Engineer: The target is a bacterial ABC transporter domain-containing protein, and the site is mostly a patch of loops and helices. Our binder is a nanobody, numbered sequentially along its chain.

Target: MADSHDSSVVVSEALRADDLGKRVPLPSGELTILDGVGFTIAKGEAVAIVGASGSGKSTLLSLLAGLDVPSQGRVLLDGAALSALDEDGRARVRGEKVGFVFQSFQLLPSLTALENVMLPLELRGDDDAEGPARAILSQVGLGERLGHYPRQLSGGEQQRVALARAFVTRPAVLFADEPTGNLDTTTGQAIVELLFKLNRDAGTTLVLVTHDERLAARCGRILRLDGGRLVKA

Starting binder: QVQLVESGGGLVQPGGSLRLSCVASGFISSASMDNWFRQAPGKEREFVAGVISKLGKTYYADSVKGRFTVSRDDAKNTVYLQMNSLKPEDTGVYYCKRDDFDYIIELWGQGTQVTVSS

A model of the two together, with the target as the first chain:
Amino acid sequence: MADSHDSSVVVSEALRADDLGKRVPLPSGELTILDGVGFTIAKGEAVAIVGASGSGKSTLLSLLAGLDVPSQGRVLLDGAALSALDEDGRARVRGEKVGFVFQSFQLLPSLTALENVMLPLELRGDDDAEGPARAILSQVGLGERLGHYPRQLSGGEQQRVALARAFVTRPAVLFADEPTGNLDTTTGQAIVELLFKLNRDAGTTLVLVTHDERLAARCGRILRLDGGRLVKA
Amino acid sequence: QVQLVESGGGLVQPGGSLRLSCVASGFISSASMDNWFRQAPGKEREFVAGVISKLGKTYYADSVKGRFTVSRDDAKNTVYLQMNSLKPEDTGVYYCKRDDFDYIIELWGQGTQVTVSS
Repeated sequence: MADSHDSSVVVSEALRADDLGKRVPLPSGELTILDGVGFTIAKGEAVAIVGASGSGKSTLLSLLAGLDVPSQGRVLLDGAALSALDEDGRARVRGEKVGFVFQSFQLLPSLTALENVMLPLELRGDDDAEGPARAILSQVGLGERLGHYPRQLSGGEQQRVALARAFVTRPAVLFADEPTGNLDTTTGQAIVELLFKLNRDAGTTLVLVTHDERLAARCGRILRLDGGRLVKA
Repeated sequence: QVQLVESGGGLVQPGGSLRLSCVASGFISSASMDNWFRQAPGKEREFVAGVISKLGKTYYADSVKGRFTVSRDDAKNTVYLQMNSLKPEDTGVYYCKRDDFDYIIELWGQGTQVTVSS
């Protein structure tokens, strides 16, 4: 099989950024955060986006995930052109296709571990959210802590809940934003191993945003962001 | 710019009722948890009640179960807290808080005073 034109592997992209830009107003004019960012990510690929603080990494992640709207260009997420959608449409795409893991965990403090993981399934309208949520919480080592609130969990345990929540819907794309940034080295290494294990088991496309070069090296490809532009990878 | 504005507080006798409102202006999330917290003088803020948008699922602190009801009117972008059988220990400043699931944004209102005094 010749694989340059008619391969089914080639047509299966998880993300595409076309000439992506973001500008914000300042009293003195405009600040350009991102300028002319373009790339594609294939389904099942694990890609790191690296750069220093202030490079535009978080802004890029927000645009790719449909959390923010670009000033120029566009994002295609699993075939959906996000710029063609209103906020309700983008929220629908995020709920159906996207999982998130954040540096600050972003667990709802008033809900138990189980309730936090059930929520994405409930919002999707699943008939049984509890069974899958219990199963994945057990898989991440929290089978005995289902009834605990975030304040009763260590940072590592909170991140394990966040991983369970991100993967429970079996998303097309998982975004991980500095997933070990609030963890000590040993705990962080365990979370990284769990993240990549869950990613391998589900075959999910992973987009990892980090300034940590060793973590980025775990991905198959690195996209380097400097001053709002992609630089030589 | 999103703002949360509470209203409906006041002075009430024990056993009385009040209904608090929290109106969100600006951005409207398709999925969020809307919460009420309260703070008595010299104490930390504590969770009172919350509701998940689109699901209508509610959560209550043990101290208010059976007496308070949280609800949401999506058309008015307003969250309510119906407080019945009020006790002096319910006295405090009641804050509205919104947690957007998608935007990593925690929003607080300015608070409304509830005083339960005989």

Analyst: Every structure and effect here is predicted, and none comes from measurement. I label target residues as such, and the rest are the binder's.

Engineer: Is predicted binding enhanced by Y103G/I104L, in CDR3?

Analyst: No, it is essentially unaltered, so the parent sequence stays. Glycine gives up tyrosine's hydrogen bond to target E87 and most contact with target L67. L104 keeps target F102 but loses target Q106. The tyrosine ring seems dispensable.

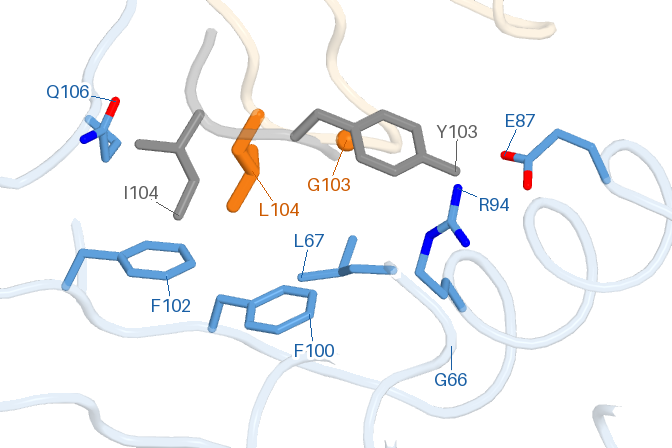
Y103G/I104L near target L67, E87 and F102, with old side chains gray, new ones orange and target residues blue. In every panel, a dashed line is a polar contact in that particular model; the description keeps to bonds found in a majority of the models.

Engineer: What does F101L/Y103I do to the modelled strength of the complex?

Analyst: Nothing notable, and neither edit is kept. In CDR3, L101 covers target L119 and L123 as phenylalanine does, and adds target L108, so another hydrophobic residue appears workable. I103 loses the hydrogen bond to target E87.

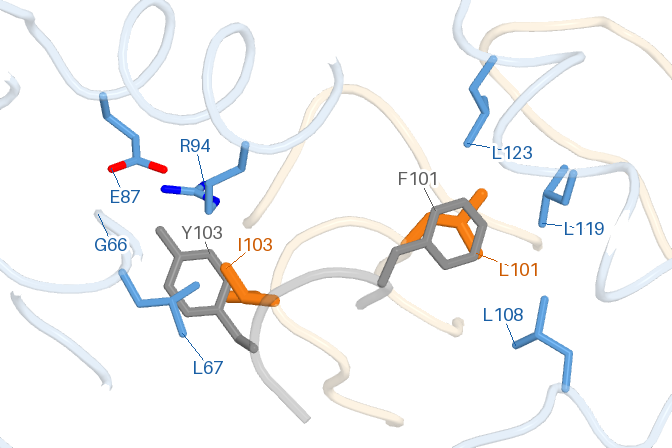
F101L/Y103I near target E87, L108, L119 and L123.

Engineer: Does I52Y/Y103D improve predicted binding?

Analyst: No, it is a large regression and is dropped. I52, in CDR2, normally rests against target L119, but the variant has no reliable placement. Tyrosine might be too bulky, or aspartate might repel target E87.

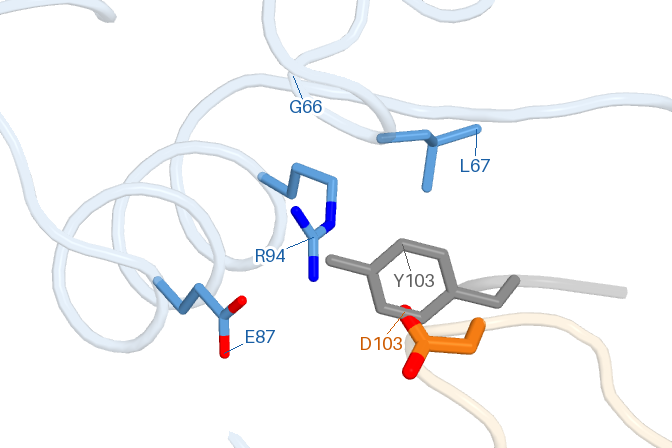
Y103D with target L67, E87 and R94.

Engineer: Say we introduce M33F/F101K. Gain, loss or no real change?

Analyst: A predicted loss, so we discard it. The binder shifts, and CDR1 position 33 trades target L111 for target L108 and L119. K101 keeps target L123 but leaves target L119 for target G95. A charge may suit this leucine patch poorly, though either edit could be responsible.

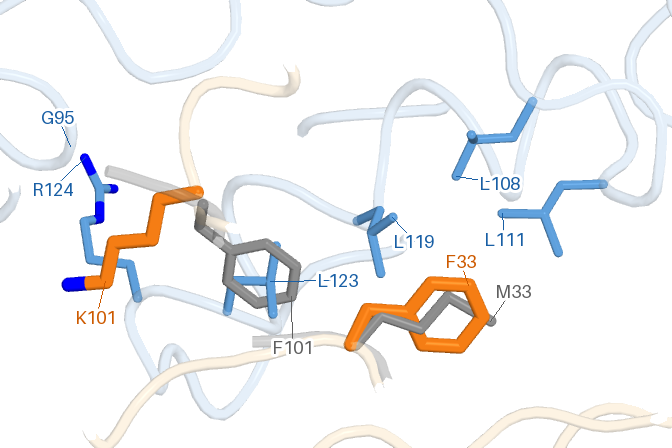
M33F/F101K near target L108, L119 and L123, with the old binder laid onto the new pose.

Engineer: Is L55Y/I104V expected to raise affinity?

Analyst: No, predicted affinity falls sharply, and the parent sequence stands. There, CDR2's L55 lies against target E122 and L123, and I104 against target F102 and Q106. The variant cannot be placed confidently, so contacts cannot identify the cause.

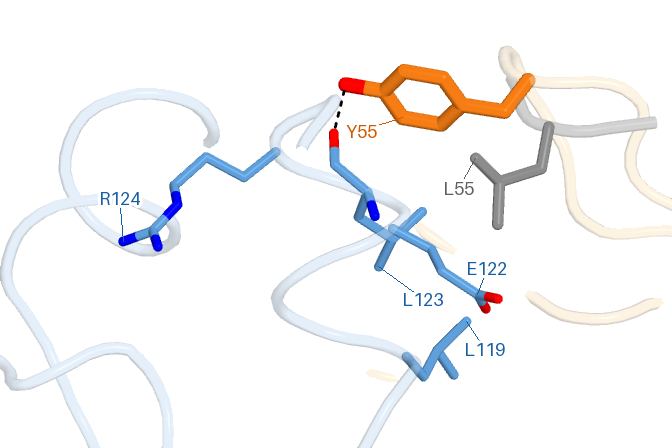
L55Y with target L119, E122 and L123.

Engineer: Does F27M/E106Q enhance computed binding?

Analyst: Yes, and it becomes the parent sequence. CDR1 position 27 lets go of target E87, while CDR3 position 106, previously unengaged, grazes target Q106. K54 gains a hydrogen bond to the backbone of target L123. D102 meets target A91 and swaps its salt bridge to target R94 for a hydrogen bond from its own backbone. Neither edit can be credited alone.

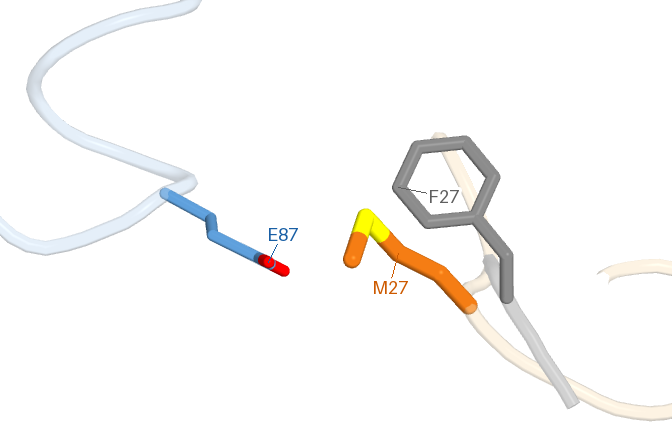
F27M with target E87.

Engineer: How does M33E/L55I affect the strength of the complex?

Analyst: It greatly weakens it in the prediction, and is dropped. No trustworthy pose emerges. Glutamate puts a charge where methionine meets target L111, and isoleucine branches differently beside target E122 and L123, so either could interfere.

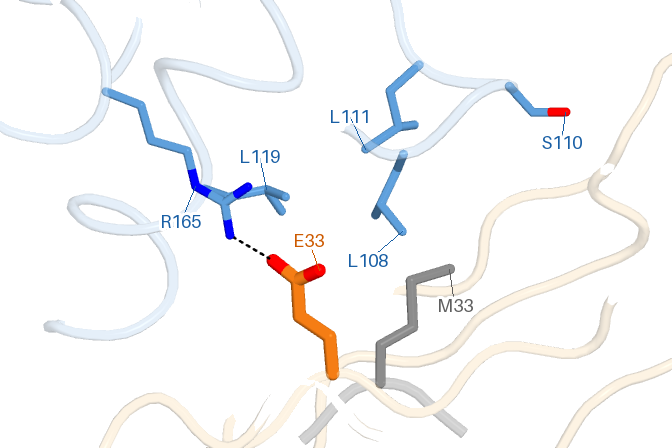
M33E with target L108, L111 and L119.

Engineer: Is K57R/Y103R an improvement?

Analyst: Yes, a predicted improvement, and both edits carry forward. R57, in CDR2, preserves lysine's salt bridge to target E122. R103 replaces tyrosine's packing against target E87 with light contact to target L67, E87 and R94. Arginine plausibly suits both acidic neighbors, but the contacts do not clearly explain the gain.

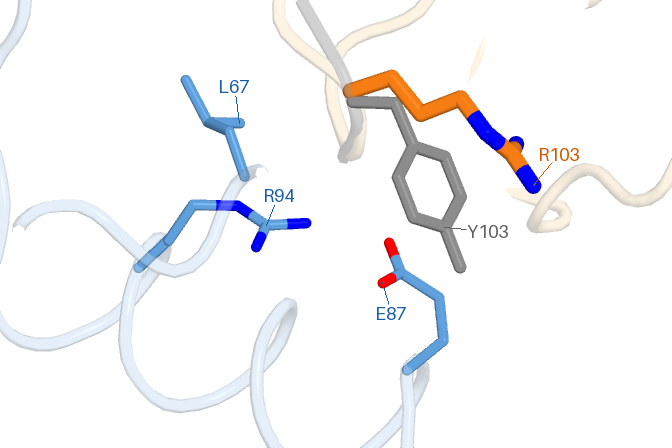
Y103R near target L67, E87 and R94.

Engineer: Suppose the next step is D100F/Q106F, in CDR3. Gain, loss or neither?

Analyst: A large predicted loss, so neither stays. In the current parent sequence, Q106 nestles against target F105 and Q106 and hydrogen-bonds to the latter's backbone. F106 retains only packing with target Q106, and F100 loses aspartate's faint contact with target F105. The missing hydrogen bond may matter.

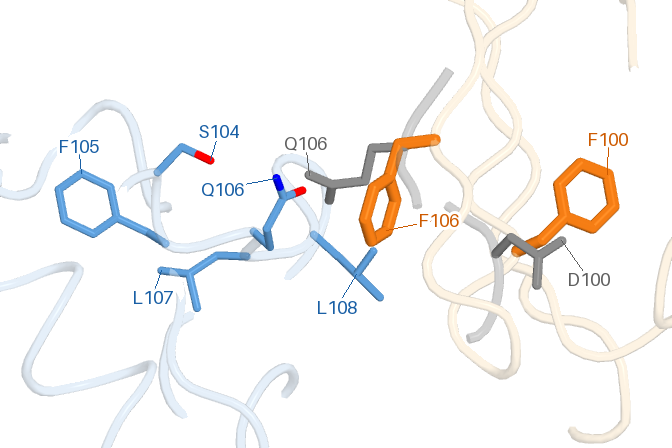
D100F/Q106F near target F105, Q106 and L108.

Engineer: Does D102P/Q106E bring a gain in affinity?

Analyst: No, computed affinity drops steeply, and we discard it. The pose moves, with P102 leaving target A91 and R94 to take over target L67, F100 and F102 from I104. E106 holds no lasting contact, perhaps because glutamate's side chain cannot donate glutamine's hydrogen bond.

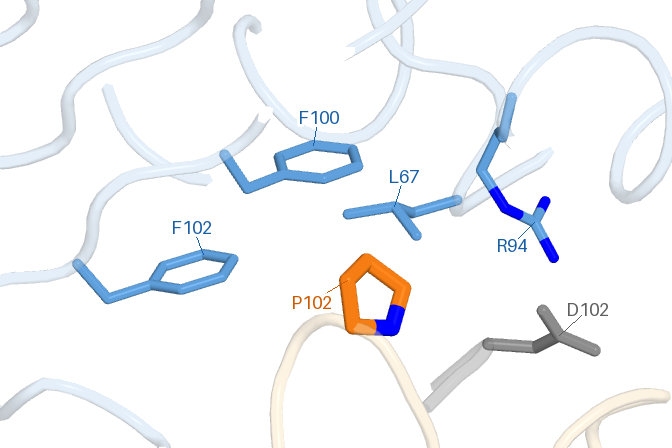
D102P near target L67, F100 and F102, with the old binder laid onto the new pose.

Engineer: Is binding enhanced by R103F/Q106E?

Analyst: No, predicted binding is greatly diminished, and the parent sequence stays. F103 presses against target E87 without arginine's complementary charge, and E106 again disengages. All three variants replacing Q106 fare badly, which suggests it matters, though each has a second edit.

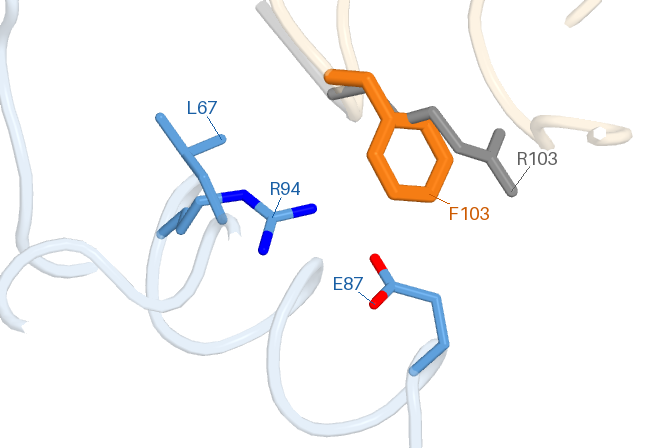
R103F near target L67, E87 and R94.

Engineer: What does I28T/Y59I do to the complex?

Analyst: It strengthens it in the model, giving a new parent sequence. CDR1 position 28 has no stable contact either way, and CDR2's I59 only brushes target L111, where tyrosine sits snugly. M33 and I52 also loosen from target L111 and L119, respectively. The contacts leave this gain unexplained.

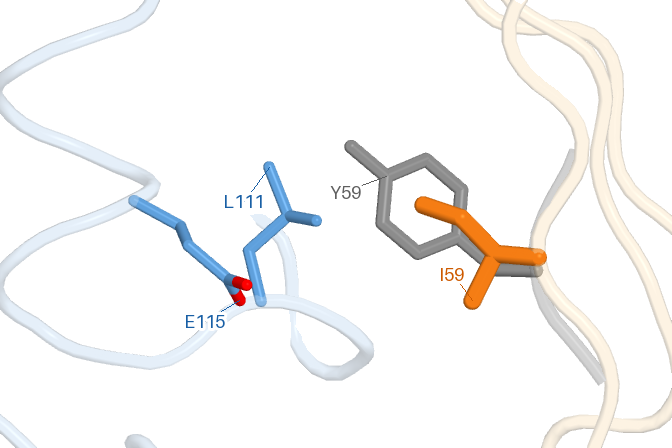
Y59I near target L111 and E115.

Engineer: Does R103E/I104N improve binding?

Analyst: No, it is a large predicted regression and is rejected. R103 now forms a salt bridge with target E87, and glutamate puts like charges together instead. Polar N104 keeps target F100 and gains target F102, but loses target L67 and F105. Repulsion and poorer hydrophobic coverage may both contribute.

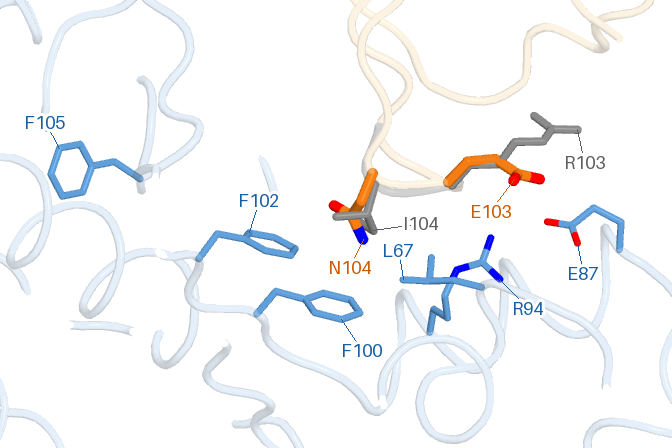
R103E/I104N near target L67, E87, F100 and F105.

Engineer: Say we make I59T/I105V. Gain, loss or no real change?

Analyst: A predicted loss, so it is not kept. Position 59 trades a glancing contact with target L111 for one with target S110, while CDR3 position 105 skims target F105 either way. K54 loses its hydrogen bond to target L123, so the cost may be indirect.

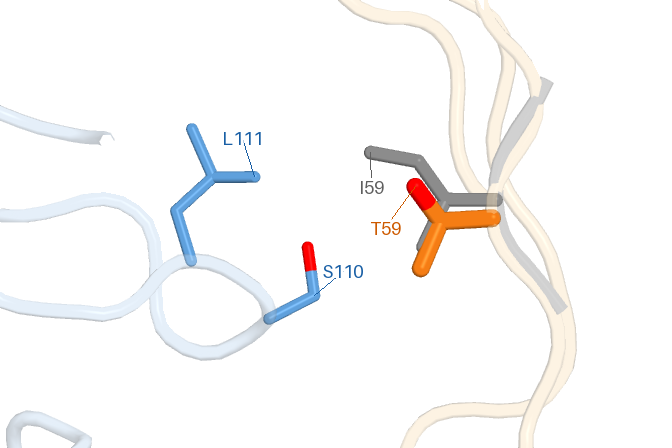
I59T near target S110 and L111.

Engineer: Does I52D/I104L increase affinity?

Analyst: No, predicted affinity is much lower, and the parent sequence holds. D52 puts a charge beside hydrophobic target L119, while K54's hydrogen bond and L55's packing with target L123 both disappear. L104 gives up target F105. Since I104L is tolerated in the first step, aspartate is the likelier cause, though the background differs.

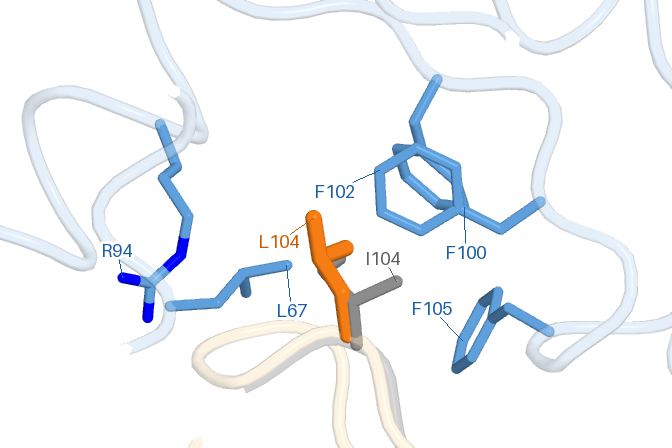
I104L near target L67, F100 and F105.

Engineer: Is modelled binding enhanced by R57S/D99Q?

Analyst: No, it is greatly diminished, and neither edit stays. The short S57 gives up arginine's salt bridge to target E122 and finds no stable partner, while CDR3 position 99 rests on target L108 either way. F101 and I104 also slip off target F105. The lost salt bridge is a plausible cause, but D99Q may contribute.

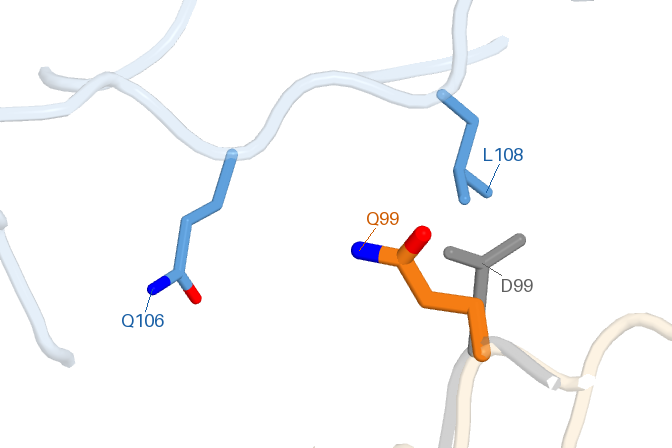
D99Q near target Q106 and L108.

Engineer: What does L55A/I104L do to the predicted strength of the complex?

Analyst: It weakens it greatly, and the edits are dropped. The small A55 reaches target E122 but no longer target L123. L104 keeps isoleucine's partners and adds target F102, yet K54 and Q106 lose their hydrogen bonds to the target backbone. Leucine at 55 may help seat the binder, though this step does not isolate it.

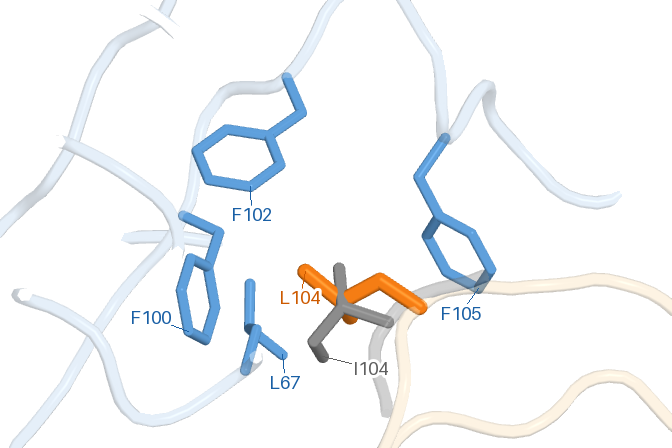
I104L near target L67, F100, F102 and F105.

Engineer: Which design comes out best overall?

Analyst: The one carrying F27M/I28T/K57R/Y59I/Y103R/E106Q. It is predicted to bind far better than the starting binder, and its interface is modelled with confidence.

Final binder: QVQLVESGGGLVQPGGSLRLSCVASGMTSSASMDNWFRQAPGKEREFVAGVISKLGRTIYADSVKGRFTVSRDDAKNTVYLQMNSLKPEDTGVYYCKRDDFDRIIQLWGQGTQVTVSS

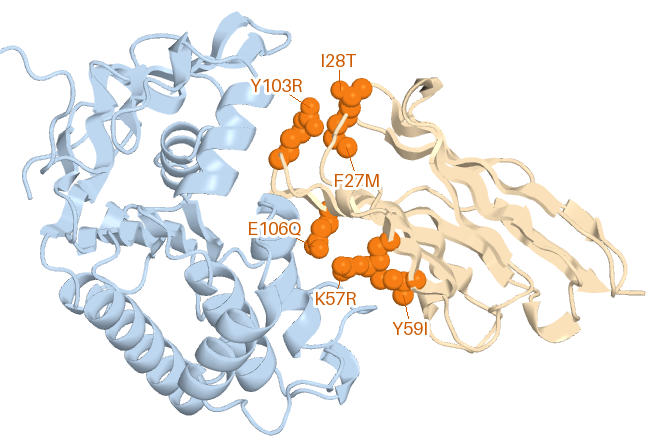
The whole final complex, with the target pale blue, the binder pale orange and side chains that differ from the start as orange spheres.

Engineer: What does this target want from a binder?

Analyst: The predictions favor hydrophobic contacts flanked by positive charges. F101 covers target F105, L108, L119 and L123, I104 meets target L67, F100 and F105, and L55 lies against target E122 and L123. Arginines at 57 and 103 pair with target E122 and E87, respectively. Q106 and K54 hydrogen-bond to the target backbone, and D102's backbone does so to target R94. Framework residues F37 and F47 rest on target P109 and S110.

They disfavor acidic residues at 33, 52, 103 and 106, lysine at 101, polar replacements at 59 and 104, and giving up L55, R57 or Q106. Every step pairs two edits, so these preferences for single positions remain inferences.